# Designing a nanobody against a chalcone isomerase domain-containing protein

The target is a chalcone isomerase domain-containing protein from Pseudomonadaceae.

Target sequence: MKPLALFMTLILALPATASPSSLTLFGEGTASYLLVRVYDARLYAPAQTPVDRLLDQHTPRRLSLEYRVAIDRADIETAAWRTLERQHDSTRLAALRPAIDQLHGAMQSVQPGDRYLLEYQGDGTLELYFNEQPVIRLQNPELAEVYFGIWLGEPPLSPRLRAQLIGRR

Starting nanobody, numbered sequentially along the chain: QVKLEESGGGLVQAGGSLRLSCAASGRTFSIYNAGWFRQTPGKERELVAAILLGGVLKHYADSVKGRFTISRDNAKSTVYLQMNSLKPEDTAVYYCAANEDDSRDLYWGPGTQVTVSS

The predicted pose of the binder on its target:
Amino acid sequence: MKPLALFMTLILALPATASPSSLTLFGEGTASYLLVRVYDARLYAPAQTPVDRLLDQHTPRRLSLEYRVAIDRADIETAAWRTLERQHDSTRLAALRPAIDQLHGAMQSVQPGDRYLLEYQGDGTLELYFNEQPVIRLQNPELAEVYFGIWLGEPPLSPRLRAQLIGRR
Amino acid sequence: QVKLEESGGGLVQAGGSLRLSCAASGRTFSIYNAGWFRQTPGKERELVAAILLGGVLKHYADSVKGRFTISRDNAKSTVYLQMNSLKPEDTAVYYCAANEDDSRDLYWGPGTQVTVSS
Repeated sequence: MKPLALFMTLILALPATASPSSLTLFGEGTASYLLVRVYDARLYAPAQTPVDRLLDQHTPRRLSLEYRVAIDRADIETAAWRTLERQHDSTRLAALRPAIDQLHGAMQSVQPGDRYLLEYQGDGTLELYFNEQPVIRLQNPELAEVYFGIWLGEPPLSPRLRAQLIGRR
Repeated sequence: QVKLEESGGGLVQAGGSLRLSCAASGRTFSIYNAGWFRQTPGKERELVAAILLGGVLKHYADSVKGRFTISRDNAKSTVYLQMNSLKPEDTAVYYCAANEDDSRDLYWGPGTQVTVSS
């Protein structure tokens, strides 16, 4: 008779993974098209993060967007998808579509002065804030890499803004 | 080389409509960003409407929201401004501007006069 192999695993109170508590301003710029200023952007990351490590799944980071114009949510989503489709193959995007749809579903249209904050904790936790209020939290390190890539990847949504966000590093 | 040319301006009574066109010629021109600006004598050009990011994002000045609609037809290298419910304060020279990417200088048309009488 085989012994019951039910291991009641010791419920370890896992220590909360220490997230870096201090991010510093890495770079900032303005997204402008046809002389239209659309938003101001600020990128935060740990001091001395190499540019080629900004999208690493263990690198915490924060992107703040302050809008200067009104934009419908549908247009925000379309600009994001167009950029992602230039950056990634369709198989990768199909696998991420449910998570991207969750993120987009939490968004709303913006007015001048509205702010989005996208924050990655470096531990798989991706959060979106609208005007300082949390609107969604996801556990998806691949989504965090891919979605921050809209601004920081290649080809980015705006090559000029990317250069401003990463500075001369 | 590349030339932008506006058409469709003219005189219209208040409450009327006009449709402006801006056609690119000289070579194949792939519109990425395009917009309509207007200017009255003694004032700076002001943005009226823009279609940005290959058509993904539309933007309107507050004074024209709900009355004007920007659109494009890339097969014809042409941008349009449908102007409805026109007011005397819409009287201006209307200029189109366009480029082929977000890091290039703009091409400008010579402008077309729109006059809205009361």

All structures and mutation effects here are inferred from computer predictions of the interface, not measured.

## CDR2 and the neighbouring loops

The first candidate is Gly35Glu + Leu52Lys + Leu53Ser + Val56Ile. In the starting template, Gly35 grazes target Leu34, and Leu52 sits against target Tyr33, Leu34 and Val36. Leu53 touches target Tyr33 and hydrogen-bonds through its backbone to Arg82, while Val56 rests on target Thr78 and Ala79.

Computed binding goes down sharply, and no reliable pose emerges. Putting charged and polar groups against a greasy surface is a plausible cause, though no single mutation can be blamed.

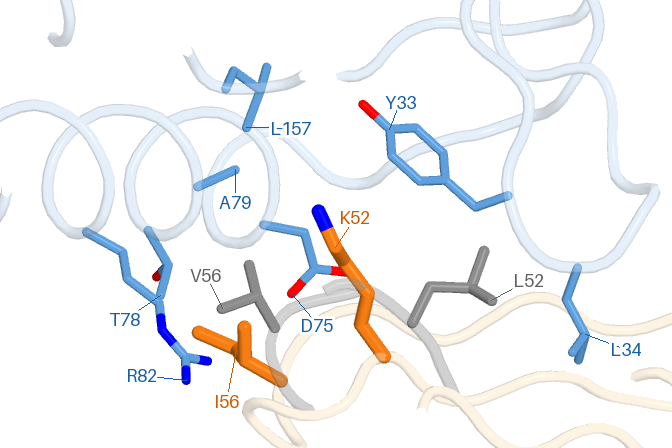
Val56Ile and Leu52Lys laid onto the template's pose, with old side chains gray, new ones orange and target residues, including Tyr33, Leu34 and Thr78, blue. Only one of the repeated predictions is pictured each time, with dashes for its possible hydrogen bonds; a bond that most other predictions lack is treated as absent in the text.

Asn33Lys + Leu52Phe changes two residues that touch target Leu34, one in CDR1 and one in CDR2. It comes out far behind in the prediction. Lys33 keeps that contact but lies near target Arg160, and Phe52 trades target Leu34 and Val36 for Val38. Charge repulsion and a poorly fitting ring may both contribute.

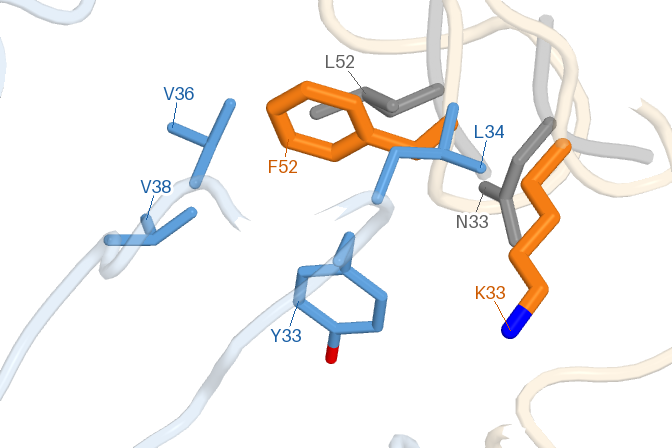
Leu52Phe and Asn33Lys beside target Tyr33, Leu34, Val36 and Val38.

Next is Leu53Ile + Asp102Ser + Asp105Lys + Leu106Trp, mostly in CDR3. Leu53 and Asp102 touch target Tyr33, Leu106 touches target Leu34, and Asp105 has no consistent partner. The candidate is predicted to bind more weakly. Ile53 and Trp106 preserve the old contacts, whereas Ser102 only skims target Tyr33, Leu157 and Pro159, making the missing aspartate one suspect.

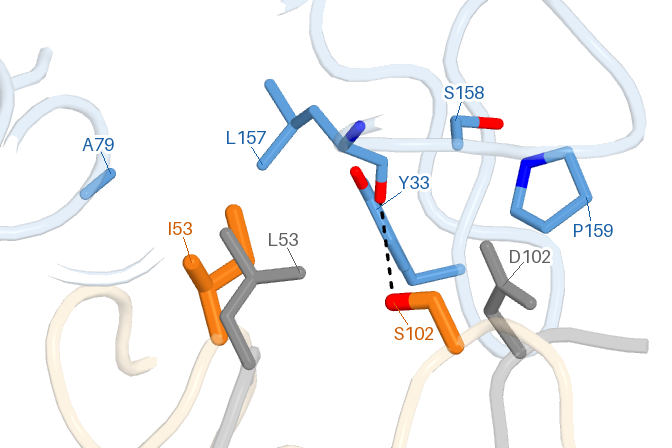
Leu53Ile and Asp102Ser with target Tyr33, Leu157 and Pro159.

In Gly35Glu + Gly55Ala + Leu57Ile + Asp102Asn, the outgoing glycines lightly touch target Leu34 and Arg82, respectively. Leu57 lies against target Val38 and Ile71, and Asp102 against target Tyr33. Computed binding goes down. Glu35 hydrogen-bonds to the target backbone at Leu35 and Val36, but Ile57 and Asn102 make only glancing contact. The new bonds apparently do not repay the lost packing.

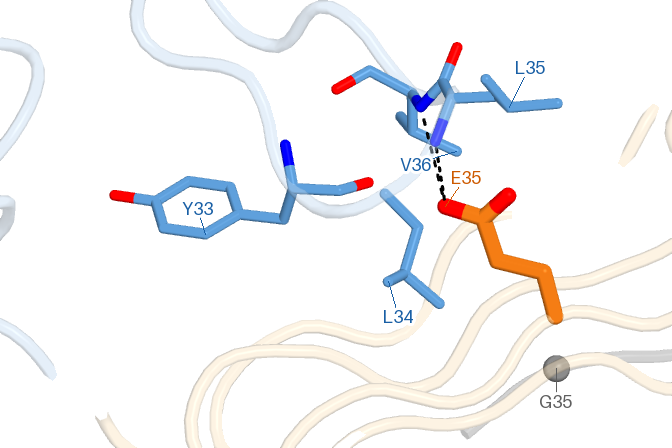
Gly35Glu next to target Tyr33, Leu34, Leu35 and Val36.

Leu57Asn + Lys58Phe replaces the CDR2 leucine covering target Val38 and Ile71, along with a lysine that has no regular contact. Predicted binding is much weaker. There is no dependable pose to inspect, but a polar amide would probably be a poor cover for those hydrophobic residues.

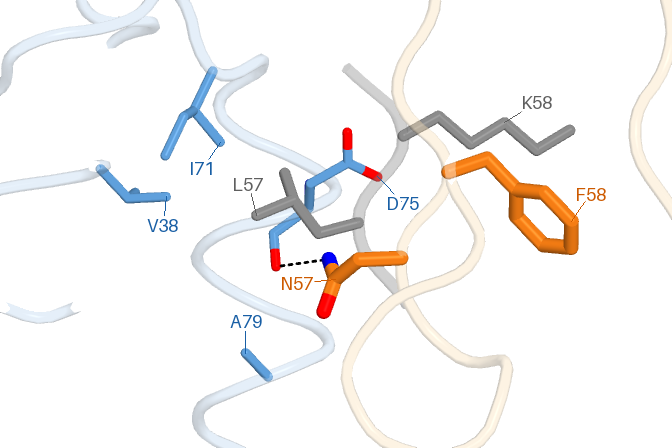
Leu57Asn and Lys58Phe with target Val38, Ile71, Asp75 and Ala79.

Asn33Val + Lys58Arg alters the CDR1 contact with target Leu34 and that same unengaged lysine. The prediction puts it behind the template. Val33 touches both Tyr33 and Leu34 of the target, but binder Leu53 loses its backbone bond to target Arg82. A branched residue here may shift how the neighbouring loop sits.

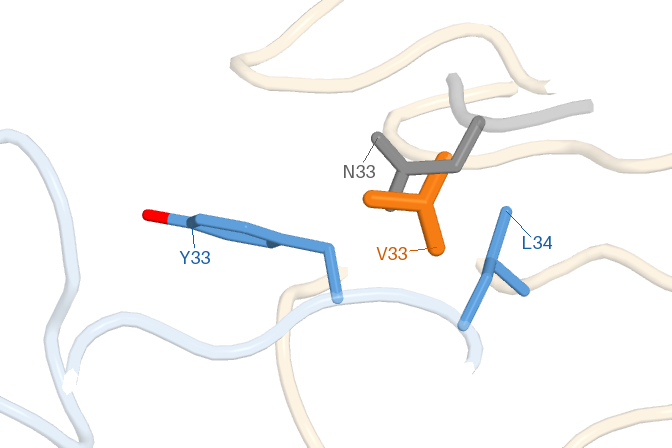
Asn33Val beside target Tyr33 and Leu34.

## CDR3 and the target's helices

Leu53Ile + Arg104Pro changes the leucine contacting target Tyr33 and Arg82, plus a CDR3 arginine with no lasting partner. Computed binding goes up, and this becomes the template.

Ile53 stays on target Tyr33, although its bond to Arg82 is not evident in this model. Pro104 now rests against target Arg160, and binder Asp102 hydrogen-bonds to that arginine's backbone. Removing a positive charge near Arg160 may let CDR3 settle closer, but the two mutations are not tested separately.

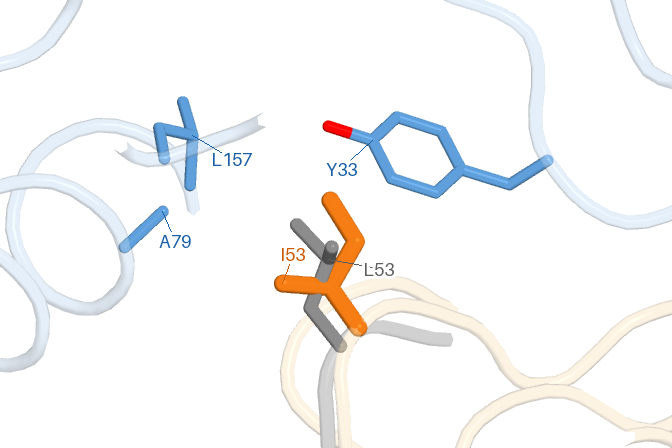
Leu53Ile among target Tyr33, Ala79 and Leu157.

Ala50Leu + Val56Ile enlarges two CDR2 residues. Ala50 just reaches target Leu34 and Val36, while Val56 lies along the target helix at Asp75, Thr78, Ala79 and Arg82. The pair is predicted to bind far more weakly. Leu50 takes over the contacts with target Leu34 and Val36 from binder Leu52, and Ile56 loses target Ala79 and Arg82. The added bulk seems to displace existing packing.

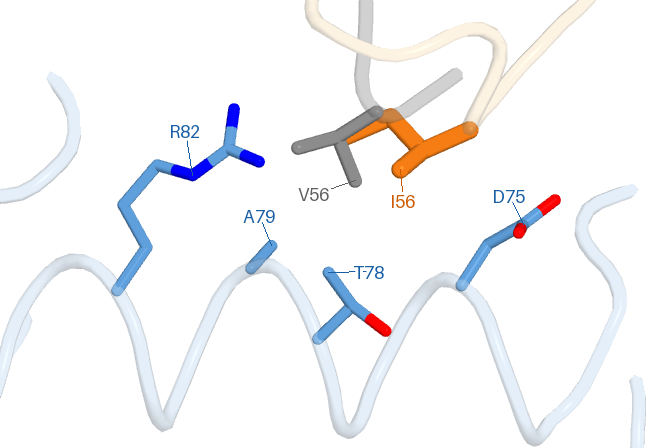
Val56Ile against target Asp75, Thr78, Ala79 and Arg82.

Asp102Ser now comes alone. In this template the aspartate lies against target Ser158, Pro159 and Arg160, hydrogen-bonding to Ser158 and Arg160. Computed binding drops. Ser102 holds none of these contacts, and binder Pro104 also leaves target Arg160. A carboxylate suits the exposed backbone NH groups at the start of a helix, and serine probably lacks the reach and charge to substitute.

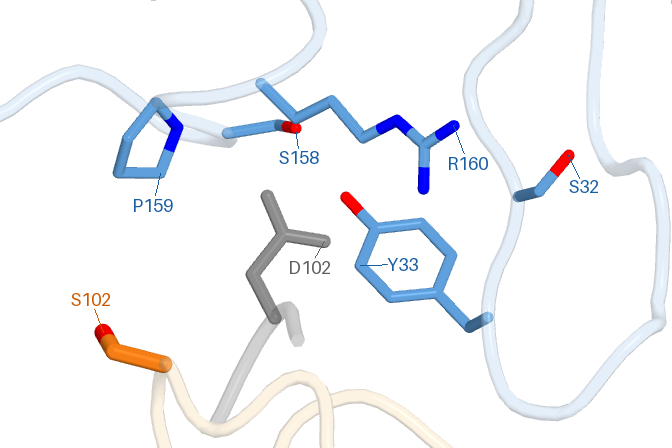
Asp102Ser with target Tyr33, Ser158, Pro159 and Arg160.

## Around target Leu34 and Arg160

Leu106Ile reshapes a CDR3 side chain that touches target Leu34 and Leu35. It comes out ahead in the prediction and is carried forward. Ile106 touches the same two leucines, while binder Phe37 loses its contact with target Leu34, so the contacts do not explain the gain.

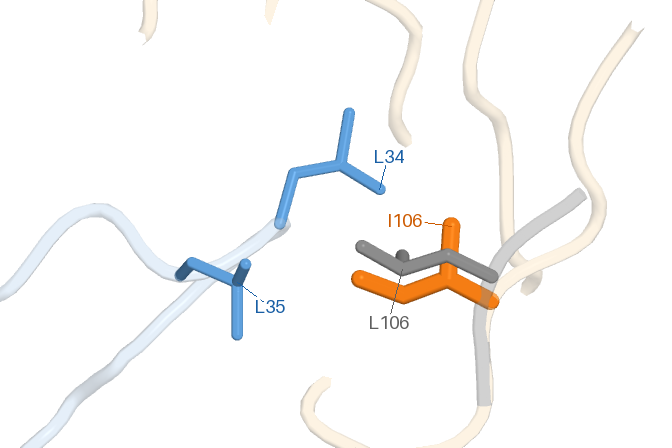
Leu106Ile beside target Leu34 and Leu35.

Ala34Thr changes a binder CDR1 residue that only brushes the target's Leu34. Computed binding is essentially unchanged, and the template stays. Threonine makes the same marginal contact, suggesting that this side chain contributes little directly.

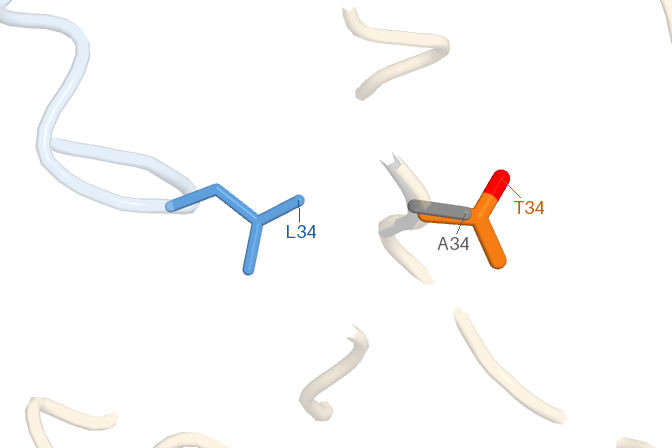
Binder mutation Ala34Thr near target Leu34.

Pro104Glu puts an acid in place of the proline resting on target Arg160. The prediction comes out about level, so proline remains. Glu104 forms no stable salt bridge, and binder Asp102 loses its packing and hydrogen bond at target Arg160. Those particular contacts appear dispensable here, and the proline ring may matter less than the absence of arginine.

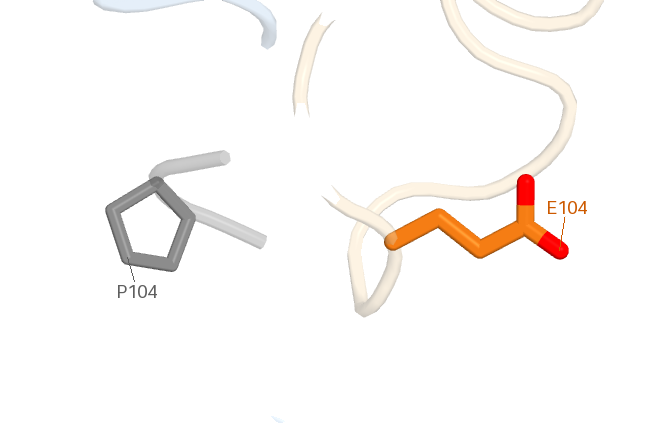
Pro104Glu, with the old binder laid onto the new pose and no target residue near enough to draw.

## From target Tyr33 to Arg82

Ala34Thr + Leu52Ile + Gly54Leu + Asn99Gln spans all three CDRs. Ala34 grazes target Leu34, Asn99 lies against it, and Leu52 covers target Tyr33, Leu34 and Val36. Gly54 offers only a backbone hydrogen bond to target Arg82. This candidate is predicted to bind more tightly, and all four mutations enter the template.

Leu54 keeps the backbone bond and adds packing against target Arg82 and Leu157. The longer Gln99 reaches target Tyr33 and hydrogen-bonds to the backbone of Leu34. Thr34 and Ile52 retain their predecessors' contacts, so positions 54 and 99 are the likelier contributors, though neither is isolated.

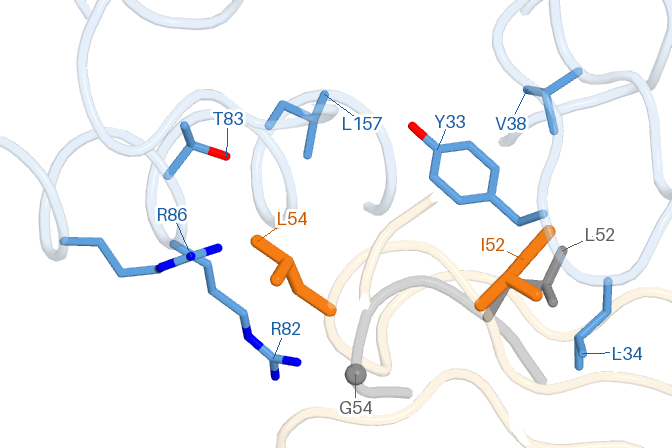
Leu52Ile and Gly54Leu with target Tyr33, Leu34, Arg82 and Leu157.

Leu54Pro + Leu57Met replaces the leucine on target Arg82 and Leu157 and the one on target Ile71. Computed binding goes down. Pro54 preserves the backbone bond but not the packing, and binder Val56 slips off target Ala79. Met57 adds target Val69, which apparently cannot offset a looser fit along the helix.

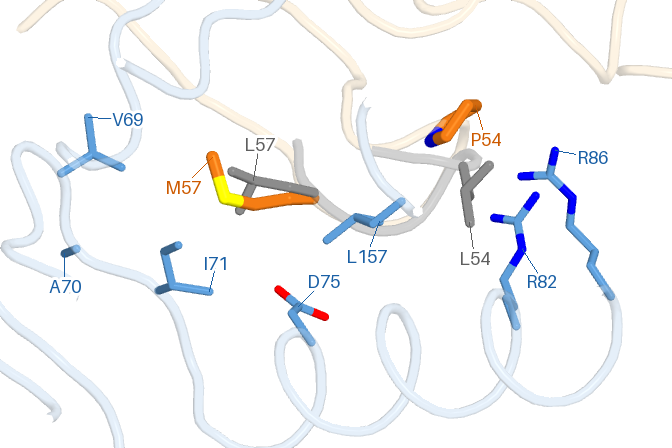
Leu54Pro and Leu57Met with target Val69, Ile71, Arg82 and Leu157.

Another candidate is Ile53Tyr + Lys58Thr + Gln99Arg + Asp102Ser. Ile53 touches target Tyr33 and Val38, Lys58 is unengaged, Gln99 holds target Tyr33 and Leu34, and Asp102 bonds to the target backbone at Arg160 and Leu161. It falls behind in the prediction.

Tyr53 reaches further, to target Tyr39, Ala79 and Leu157. However, Arg99 loses the glutamine's contacts and approaches the like-charged target Arg160, while Ser102 keeps only target Pro159. These CDR3 losses probably outweigh anything the ring adds.

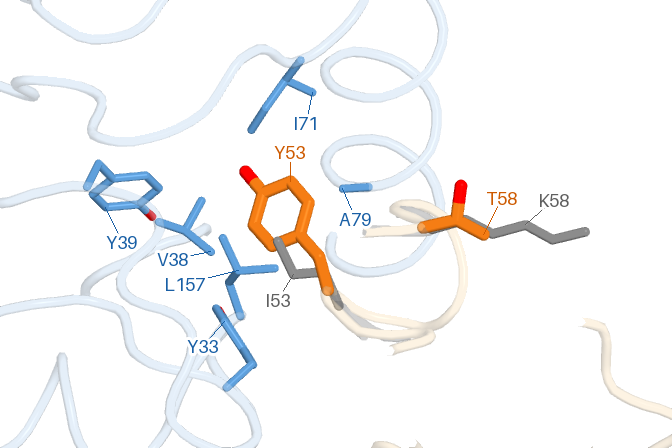
Ile53Tyr and Lys58Thr with target Tyr33, Val38, Tyr39, Ala79 and Leu157.

Gln99Leu + Asp102Asn changes both CDR3 side chains that hydrogen-bond to the target backbone, at Leu34 and at Arg160 and Leu161. Weaker binding is predicted. Leu99 still touches target Leu34 and Asn102 touches target Pro159, but those bonds are gone. Leucine has no polar group to offer, and a neutral amide seems a poor stand-in for the carboxylate.

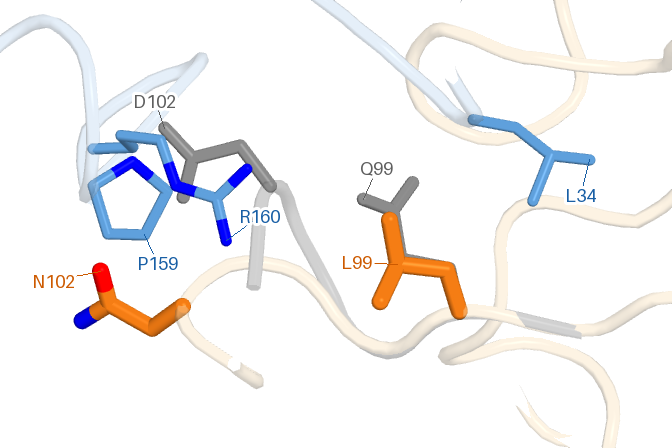
Asp102Asn and Gln99Leu near target Leu34, Pro159 and Arg160, with the old binder laid onto the new pose.

Leu54Met swaps the leucine on target Arg82 and Leu157 for a more flexible hydrophobic residue. Computed binding holds about steady, and leucine is retained. Met54 keeps both the bond and the packing with target Arg82 but loses Leu157. Taken with the proline candidate, this suggests that covering the arginine is the more useful contact.

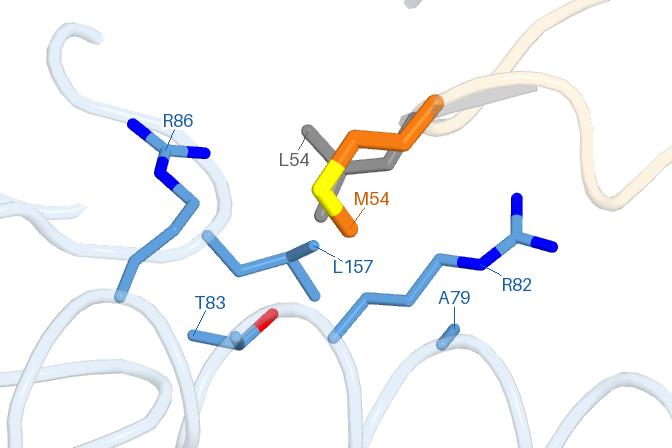
Leu54Met among target Arg82, Thr83, Arg86 and Leu157.

## The whole interface

The best design carries Ala34Thr + Leu52Ile + Leu53Ile + Gly54Leu + Asn99Gln + Arg104Pro + Leu106Ile. It is predicted to bind far more tightly than the starting nanobody, with a confidently modelled interface.

Final sequence: QVKLEESGGGLVQAGGSLRLSCAASGRTFSIYNTGWFRQTPGKERELVAAIIILGVLKHYADSVKGRFTISRDNAKSTVYLQMNSLKPEDTAVYYCAAQEDDSPDIYWGPGTQVTVSS

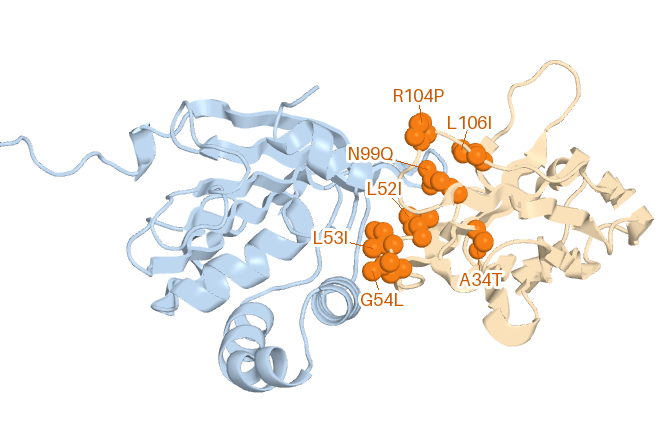
The final complex, with the target pale blue, the binder pale orange and side chains that differ from the start as orange spheres.

The predictions favor a binder that surrounds target Tyr33, Leu34, Leu35 and Val36 with medium-sized hydrophobic side chains. Isoleucines at binder positions 52, 53 and 106 do this, supported by framework Phe37 and Leu47. Along the target helix, the preference is for valine at binder position 56 and leucine or methionine at 54, over target Arg82. Nearby, binder Leu57 covers target Ile71.

The favored polar residues, binder Gln99 and Asp102, reach the target's backbone. The case for Asp102 is stronger, since replacing it alone lowers computed binding and every combination lacking it also falls behind. Binder position 34 accepts alanine or threonine, and 104 accepts proline or glutamate.

The cautions come from combined mutations and are less certain. The predictions argue against positive charge near target Arg160, notably at binder positions 33 and 99, against polar replacements for CDR2's hydrophobic residues, and against extra bulk at 50, 52 and 56.